The binder covers a mostly helical face of a carbonic anhydrase from Planctomycetota, where hydrophobic side chains lie among acidic and basic ones. It is a minibinder of 76 residues. Every structure and outcome here is a computational prediction, and nothing has been measured in an assay.

Target sequence: MSFCTAINCMDGRIQLLVIPFLQTRFKAEFVDCITEPGPVRVFDQTTDPAMLKSILTRIDISVNHHGSSQIAVCAHPDCSGNPVEDEVQKAQLKKATAFLKETYPAVTVAGFWIESNQQPQEYC

Starting binder: DQEIIDAARRLAELARTDGDRRIAKIIIKHLIRQLREDDPDGNGEAVRLLRRFIREIDREDRRQRRHHHHHHHHHQ

Structure prediction before any mutation:
């Protein structure tokens, strides 16, 4: 069995876009879904260390126990959990991706931007 | 900044496993970076306290490694 990790918004509108896309992109049979309302904001803030701990704990399970060798970080416009301008959210996506690359240097980490009803675009 | 310090203290104090301590250090280092970016000239006391928590975690890591090594050599 092969796994990858996806950190993504909980928004149900994008789940079926993201999961099959990542299975193909990473050649992974399974996608470990780690969702929050607008999770890229958590990496850009100091106000919720408990949420960051929860995300990292779940990433550790996916990487260390399931053997995921690839992590996707996803963001999308009109996220009610992160109601910022698109350029702000894209900067947050870039920062979250860079943080995870530093934290998991042996894992491939990529950031994806998902426009409404479109396939994810690799952004960083 | 007191909420950030309290949260970091709790992360450090409640870390029970090698994994918990690893994650706690990652988060505390990330908090230091964010505090420096938000106010490069300020937040000095908060940063100092957060660095102290990292040192306490490192001290506990060393204690656990010494304890672990002692127990492993009894059967050889």

The binder's first helix lies against target T46, P49 and K53. Its second crosses a hydrophobic patch formed by target L52, L56 and F99, with target D60 at one end and target K95 and E102 toward the other. Each variant is built from the best design so far, called the parent, and is compared with it. All edits are to the binder.

What happens with R22->S, I27->L and H30->A? In the parent, R22 forms a salt bridge with target D60, I27 packs against target L52, K53 and L56, and H30 hydrogen-bonds to the backbone of target F43 while touching target L52 and F99. The variant comes out far behind in the prediction. No reliable pose emerges, perhaps because two polar anchors vanish together.

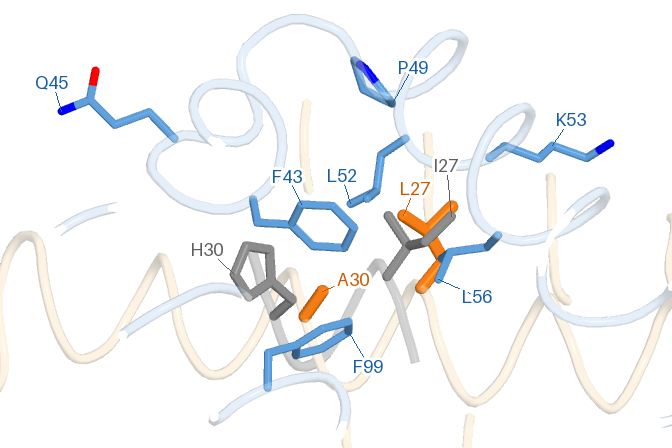
I27->L and H30->A near target F43, L52 and F99, with old side chains gray, new ones orange and target residues blue. In every panel, a dashed line is a polar contact in that particular model; the description keeps to bonds found in a majority of the models.

How do G19->R and I27->V fare? G19 has no steady contact, while I27 sits on target L52, K53 and L56. The pair is predicted to boost binding, and this variant becomes the parent. R19 forms a salt bridge with target D60, V27 touches target P49, L52 and K53, and binder D20 pairs with target K53. A second positive charge beside the acidic D60 plausibly helps, though neither edit is tested alone.

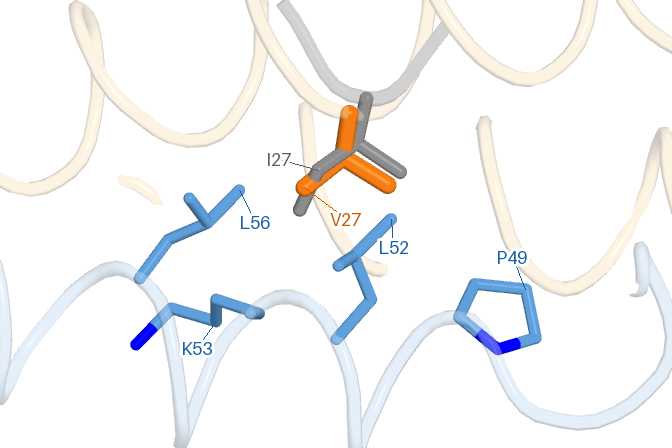
I27->V among target P49, L52, K53 and L56.

What about I4->V with V27->R? I4 rests on target T46, and V27 on target P49, L52 and K53. Predicted binding diminishes sharply. The binder adopts a different pose, with V4 on target Q45 and R27 hydrogen-bonding to the backbone of target F43 and D44. A long, charged side chain probably cannot fit where the valine sat.

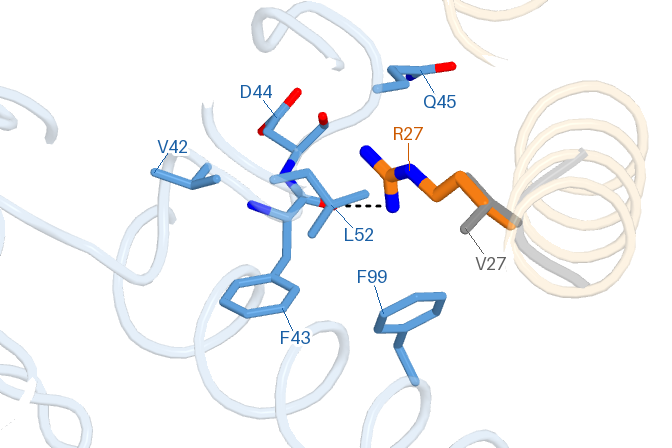
V27->R near target F43, D44, L52 and F99, with the old binder laid onto the new pose.

Do A7->D, L11->M and L31->I change anything? A7 touches target P49, L11 touches target K53, and L31 lies on target T46 and P49. The prediction is about level, so the parent stays. D7 and M11 both reach target P49, M11 also keeps target K53, and I31 only grazes the surface. These positions may be tolerant, or small gains and losses may cancel.

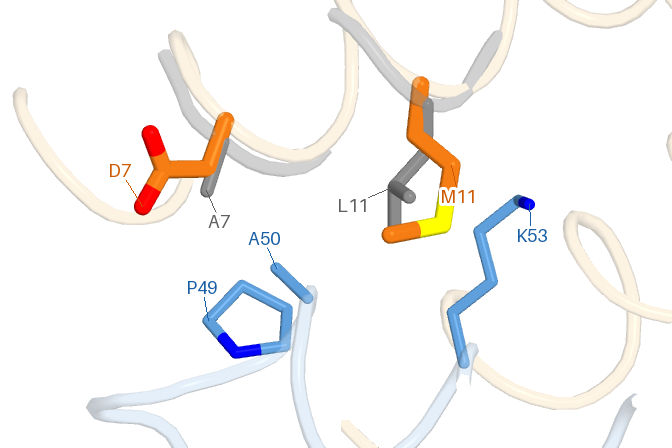
L11->M and A7->D beside target P49, A50 and K53.

What follows from A7->Y and L31->D? Both original residues touch target P49, and L31 also meets target T46. This variant comes out ahead in the prediction and is the new parent. Y7 packs on target P49, D31 just brushes target T46, and binder I26 gains target L56, although V27 and D20 lose contacts. Aromatic rings suit proline surfaces, but the credit cannot be divided between the edits.

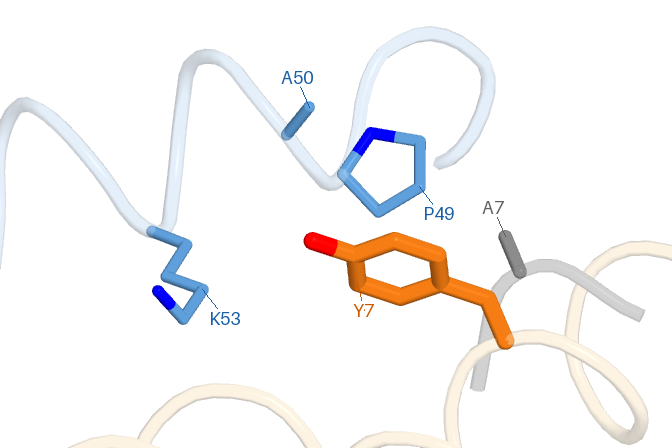
A7->Y beside target P49, A50 and K53.

How does the binder respond to R19->W, H30->W and E37->I? R19 pairs with target D60, H30 binds the backbone of target F43, and E37 pairs with target K95. The edits are predicted to diminish binding greatly. The pose shifts, with W19 on target T57 and D60, W30 on target A98, F99 and E102, and I37 out of contact. Binder R22 loses its salt bridge too. The added bulk apparently cannot replace these polar links.

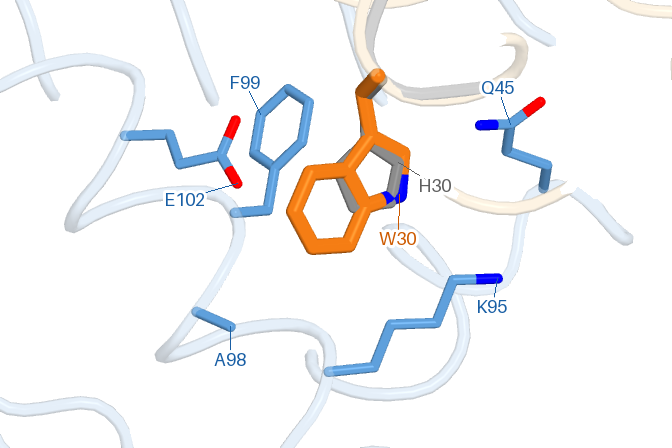
H30->W near target A98, F99 and E102, with the old binder laid onto the new pose.

Where do I23->F, I26->S and E37->Q lead? I23 covers target K53, L56, T57 and D60, I26 covers target L56, F99 and T103, and E37 pairs with target K95. The variant falls far behind in the prediction, and its placement on the target is uncertain. Enlarging one central isoleucine while making the other small and polar likely spoils the hydrophobic fit, and glutamine removes a charge as well.

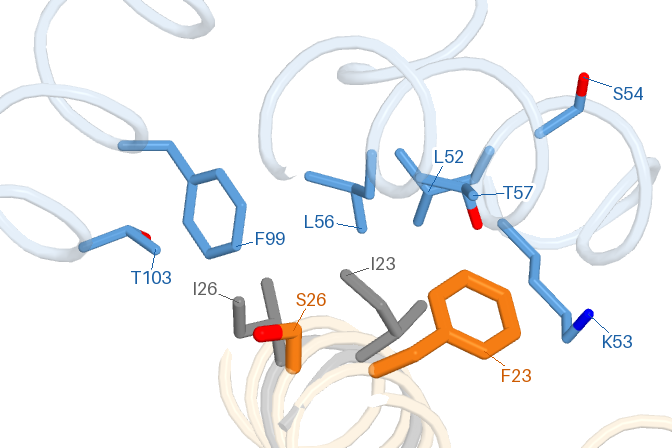
I23->F and I26->S near target L56, T57 and F99, with the variant laid onto the parent's pose.

What is the effect of Y7->M and R19->Q? Y7 lies on target P49, and R19 forms a salt bridge with target D60. Binding is predicted to diminish. M7 still touches P49 and Q19 hydrogen-bonds to D60, so both partners remain, but a neutral amide probably holds the carboxylate less firmly than arginine does.

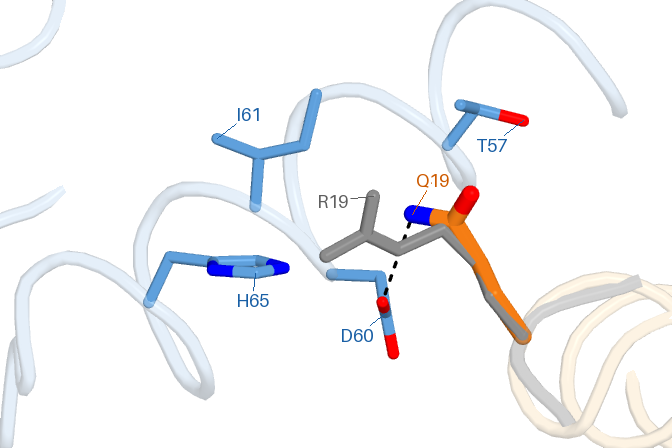
R19->Q near target T57, D60 and H65.

And L11->E, R33->K and E37->W? L11 packs against target K53, R33 touches target F99 and pairs with target E102, and E37 pairs with target K95. In the prediction, this variant comes out behind. E11 gains a salt bridge to target K53 and K33 keeps the one to target E102, but K33 leaves target F99 and W37 hardly reaches target K95. Those losses may outweigh the new charge pair.

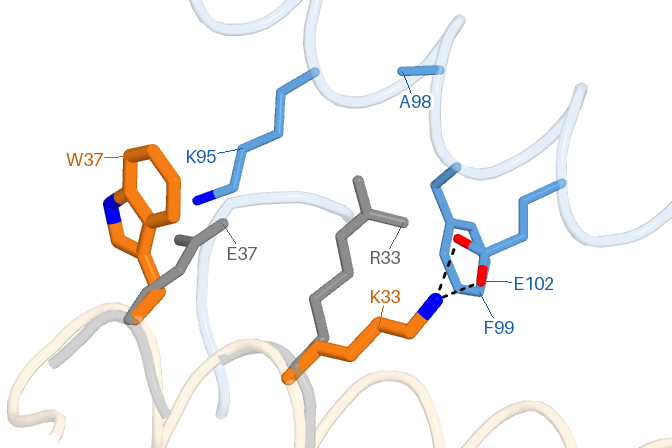
R33->K and E37->W near target K95, F99 and E102.

What do R22->S, R33->E and E37->L do together? The parent's residues form salt bridges with target D60, E102 and K95, respectively. A large drop in binding is predicted. S22 loses contact, L37 only skims target K95, and E33 puts a negative charge beside target E102. Lost attraction and new repulsion probably add up.

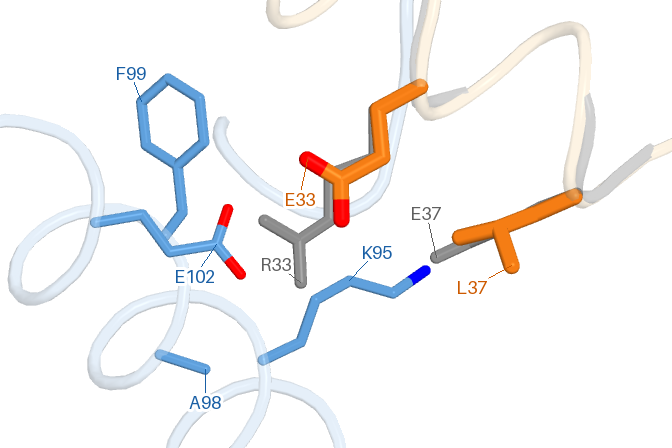
R33->E and E37->L near target K95, F99 and E102.

How about Y7->G with R19->G? Y7 rests on target P49, and R19 pairs with target D60. The variant lands far behind in the prediction. Neither glycine makes a steady contact, and glycine also tends to loosen helices. Either edit could be responsible, though R19 has now been replaced in several variants that trail.

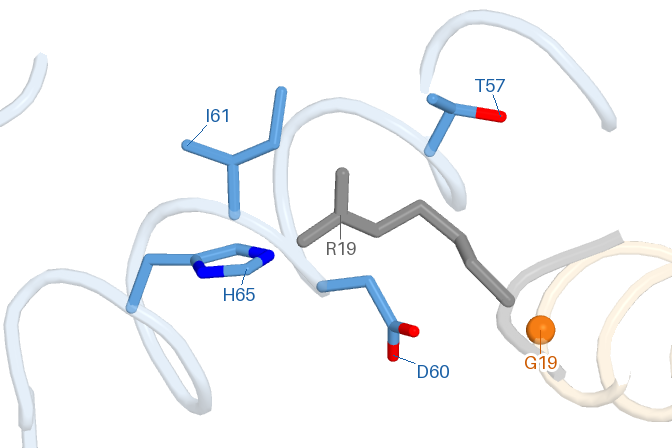
R19->G near target T57, D60 and H65.

What comes of L11->G, R19->N and Q34->L? L11 touches target K53, R19 pairs with target D60, and Q34 hydrogen-bonds to target K95 and the backbone of target D44. Predicted binding is greatly diminished. G11 loses contact, N19 offers D60 only a hydrogen bond, and L34 packs against target D44, Q45 and T46. Leucine's side chain cannot hydrogen-bond, so it likely suits this polar spot poorly, though the other edits may share the cost.

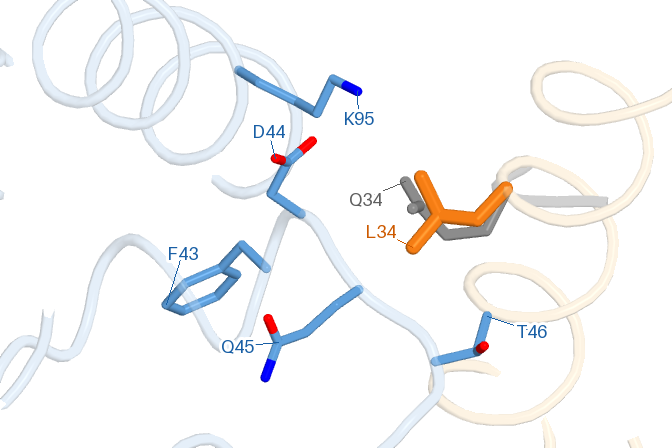
Q34->L among target D44, Q45, T46 and K95.

How do I23->Y and H30->N compare with the parent? I23 spans target K53, L56, T57 and D60, while H30 contacts target F43, L52 and F99. The variant comes out behind in the prediction. In a different pose, Y23 hydrogen-bonds to target Y104 and N30 to target E102. The original side chains may help set the helix's position across the patch.

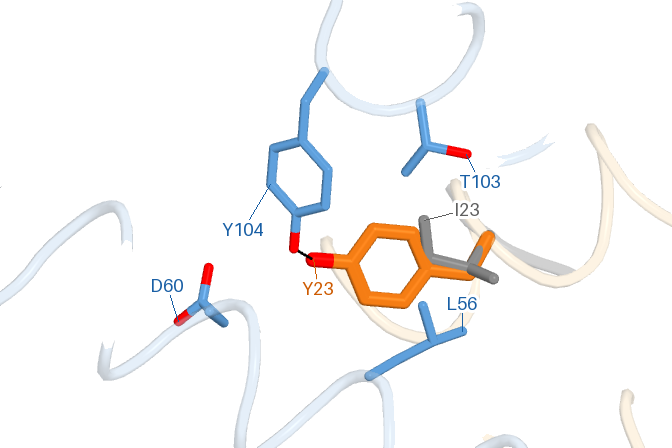
I23->Y near target L56, T103 and Y104, with the old binder laid onto the new pose.

What happens with Y7->G, E45->P and R48->A? Y7 touches target P49, while E45 and R48, on the binder's third helix, have no steady target contact. Predicted binding is essentially unchanged, and the parent is kept. None of the new residues holds a contact. The tyrosine therefore looks dispensable, which points to R19->G as the main cost in the earlier double-glycine variant.

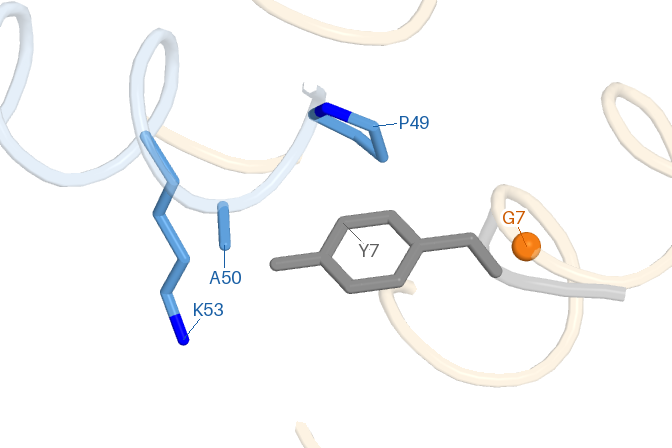
Y7->G beside target P49, A50 and K53.

What difference do L11->D, R22->Y and R33->I make? L11 lies on target K53, R22 pairs with target D60, and R33 contacts target F99 and E102. The variant comes out roughly even in the prediction and is not carried forward. D11 forms a salt bridge with K53, Y22 packs on D60, and I33 stays on F99. Both arginine salt bridges thus seem replaceable, at least with these new contacts and binder R19 in place.

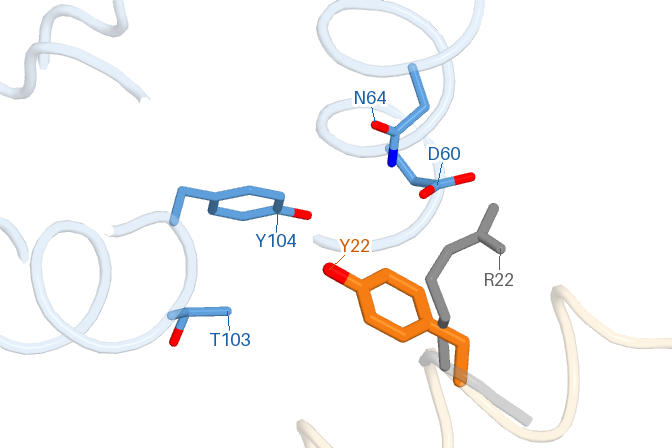
R22->Y near target D60, N64 and Y104.

How does the combination of I4->V, L14->T and R33->L fare? I4 touches target T46, L14 has no steady contact, and R33 lies on target F99 while pairing with target E102. It is predicted to boost binding and becomes the parent. V4 keeps T46, T14 stays clear of the target, and L33 packs on F99 without the salt bridge. Leucine may suit the aromatic ring better, but the contacts alone do not explain the gain.

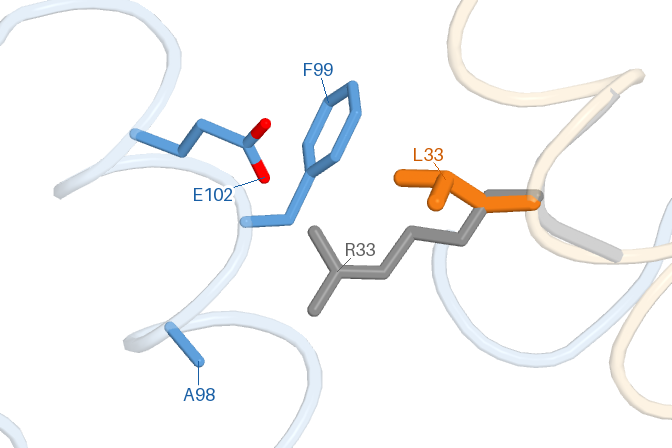
R33->L beside target A98, F99 and E102.

What about L11->P and I26->R? L11 meets target K53, and I26 packs against target L56, F99 and T103. The prediction puts this variant far behind. P11 loses contact, while R26 leaves L56 and F99 and reaches target D60 and Y104. Its new salt bridge probably cannot repay the lost hydrophobic packing, and proline may also distort the first helix.

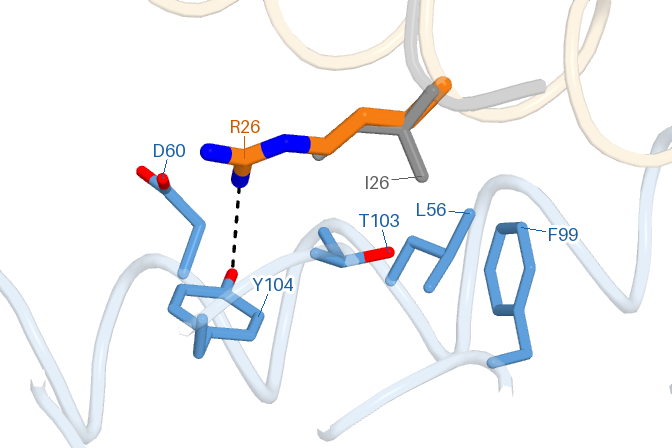
I26->R among target L56, D60, F99 and Y104.

What results from R19->Y, R22->K and I23->F? Both arginines pair with target D60, and I23 covers target K53, L56, T57 and D60. These edits are predicted to diminish binding substantially. Y19 hydrogen-bonds to D60, K22 keeps a salt bridge, and F23 touches the same residues as before. With so little change in contacts, the lost charge at position 19 or a poorly fitting ring at 23 are only possible causes.

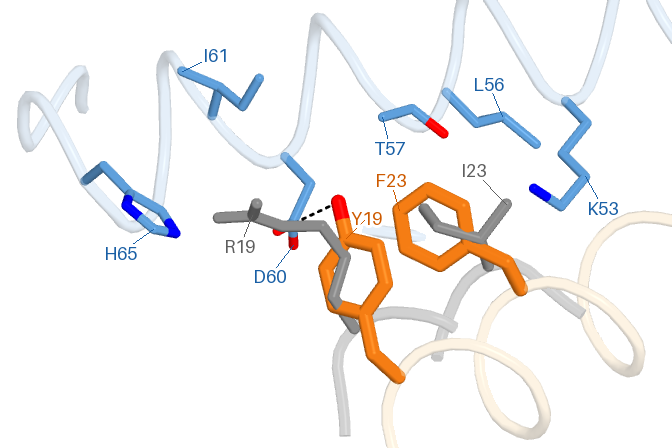
I23->F and R19->Y near target K53, L56, T57 and D60.

Where do D31->N and E37->V leave the design? D31 grazes target T46, and E37 pairs with target K95. The variant comes out behind in the prediction. N31 grazes T46 much as before, V37 makes no steady contact, and binder V4 slips off T46. The missing salt bridge is the likeliest cause, since every variant that replaces E37 trails its parent.

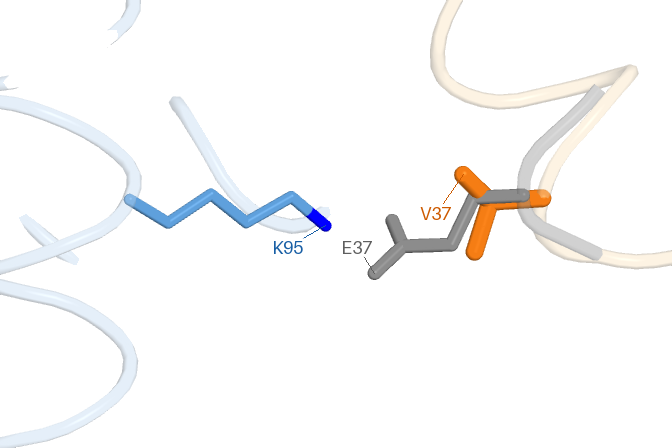
E37->V near target K95.

The best design overall carries I4->V, A7->Y, L14->T, G19->R, I27->V, L31->D and R33->L. It comes out far ahead of the starting binder in the prediction, with a confidently modelled interface.

Final binder: DQEVIDYARRLAETARTDRDRRIAKIVIKHDILQLREDDPDGNGEAVRLLRRFIREIDREDRRQRRHHHHHHHHHQ

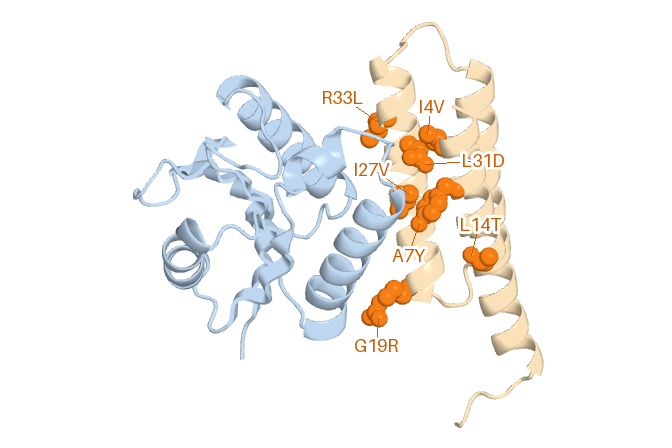
The final complex, with the target pale blue, the binder pale orange and side chains that differ from the start as orange spheres.

For this target, the predictions favor a hydrophobic center with a charge pair at each end, though edits always come in groups and single-position lessons remain inferences. In the center, they favor binder I23 and I26 over target L56 and its neighbors, a compact residue such as valine at 27, and leucine at 33 against target F99. Binder H30 and Q34 add hydrogen bonds to the backbone of target F43 and D44. At the ends, the predictions favor arginine at binder position 19 for target D60, supported by R22, and glutamate at 37 for target K95. Binder positions 7 and 11, facing target P49 and K53, are more forgiving.

The predictions disfavor variants that remove the charge at binder position 19 or 37, replace H30 or Q34, or put an aromatic ring at 23, serine at 22 or 26, or arginine at 26 or 27. They also argue against an acid next to target E102, and against glycine or proline at binder position 11.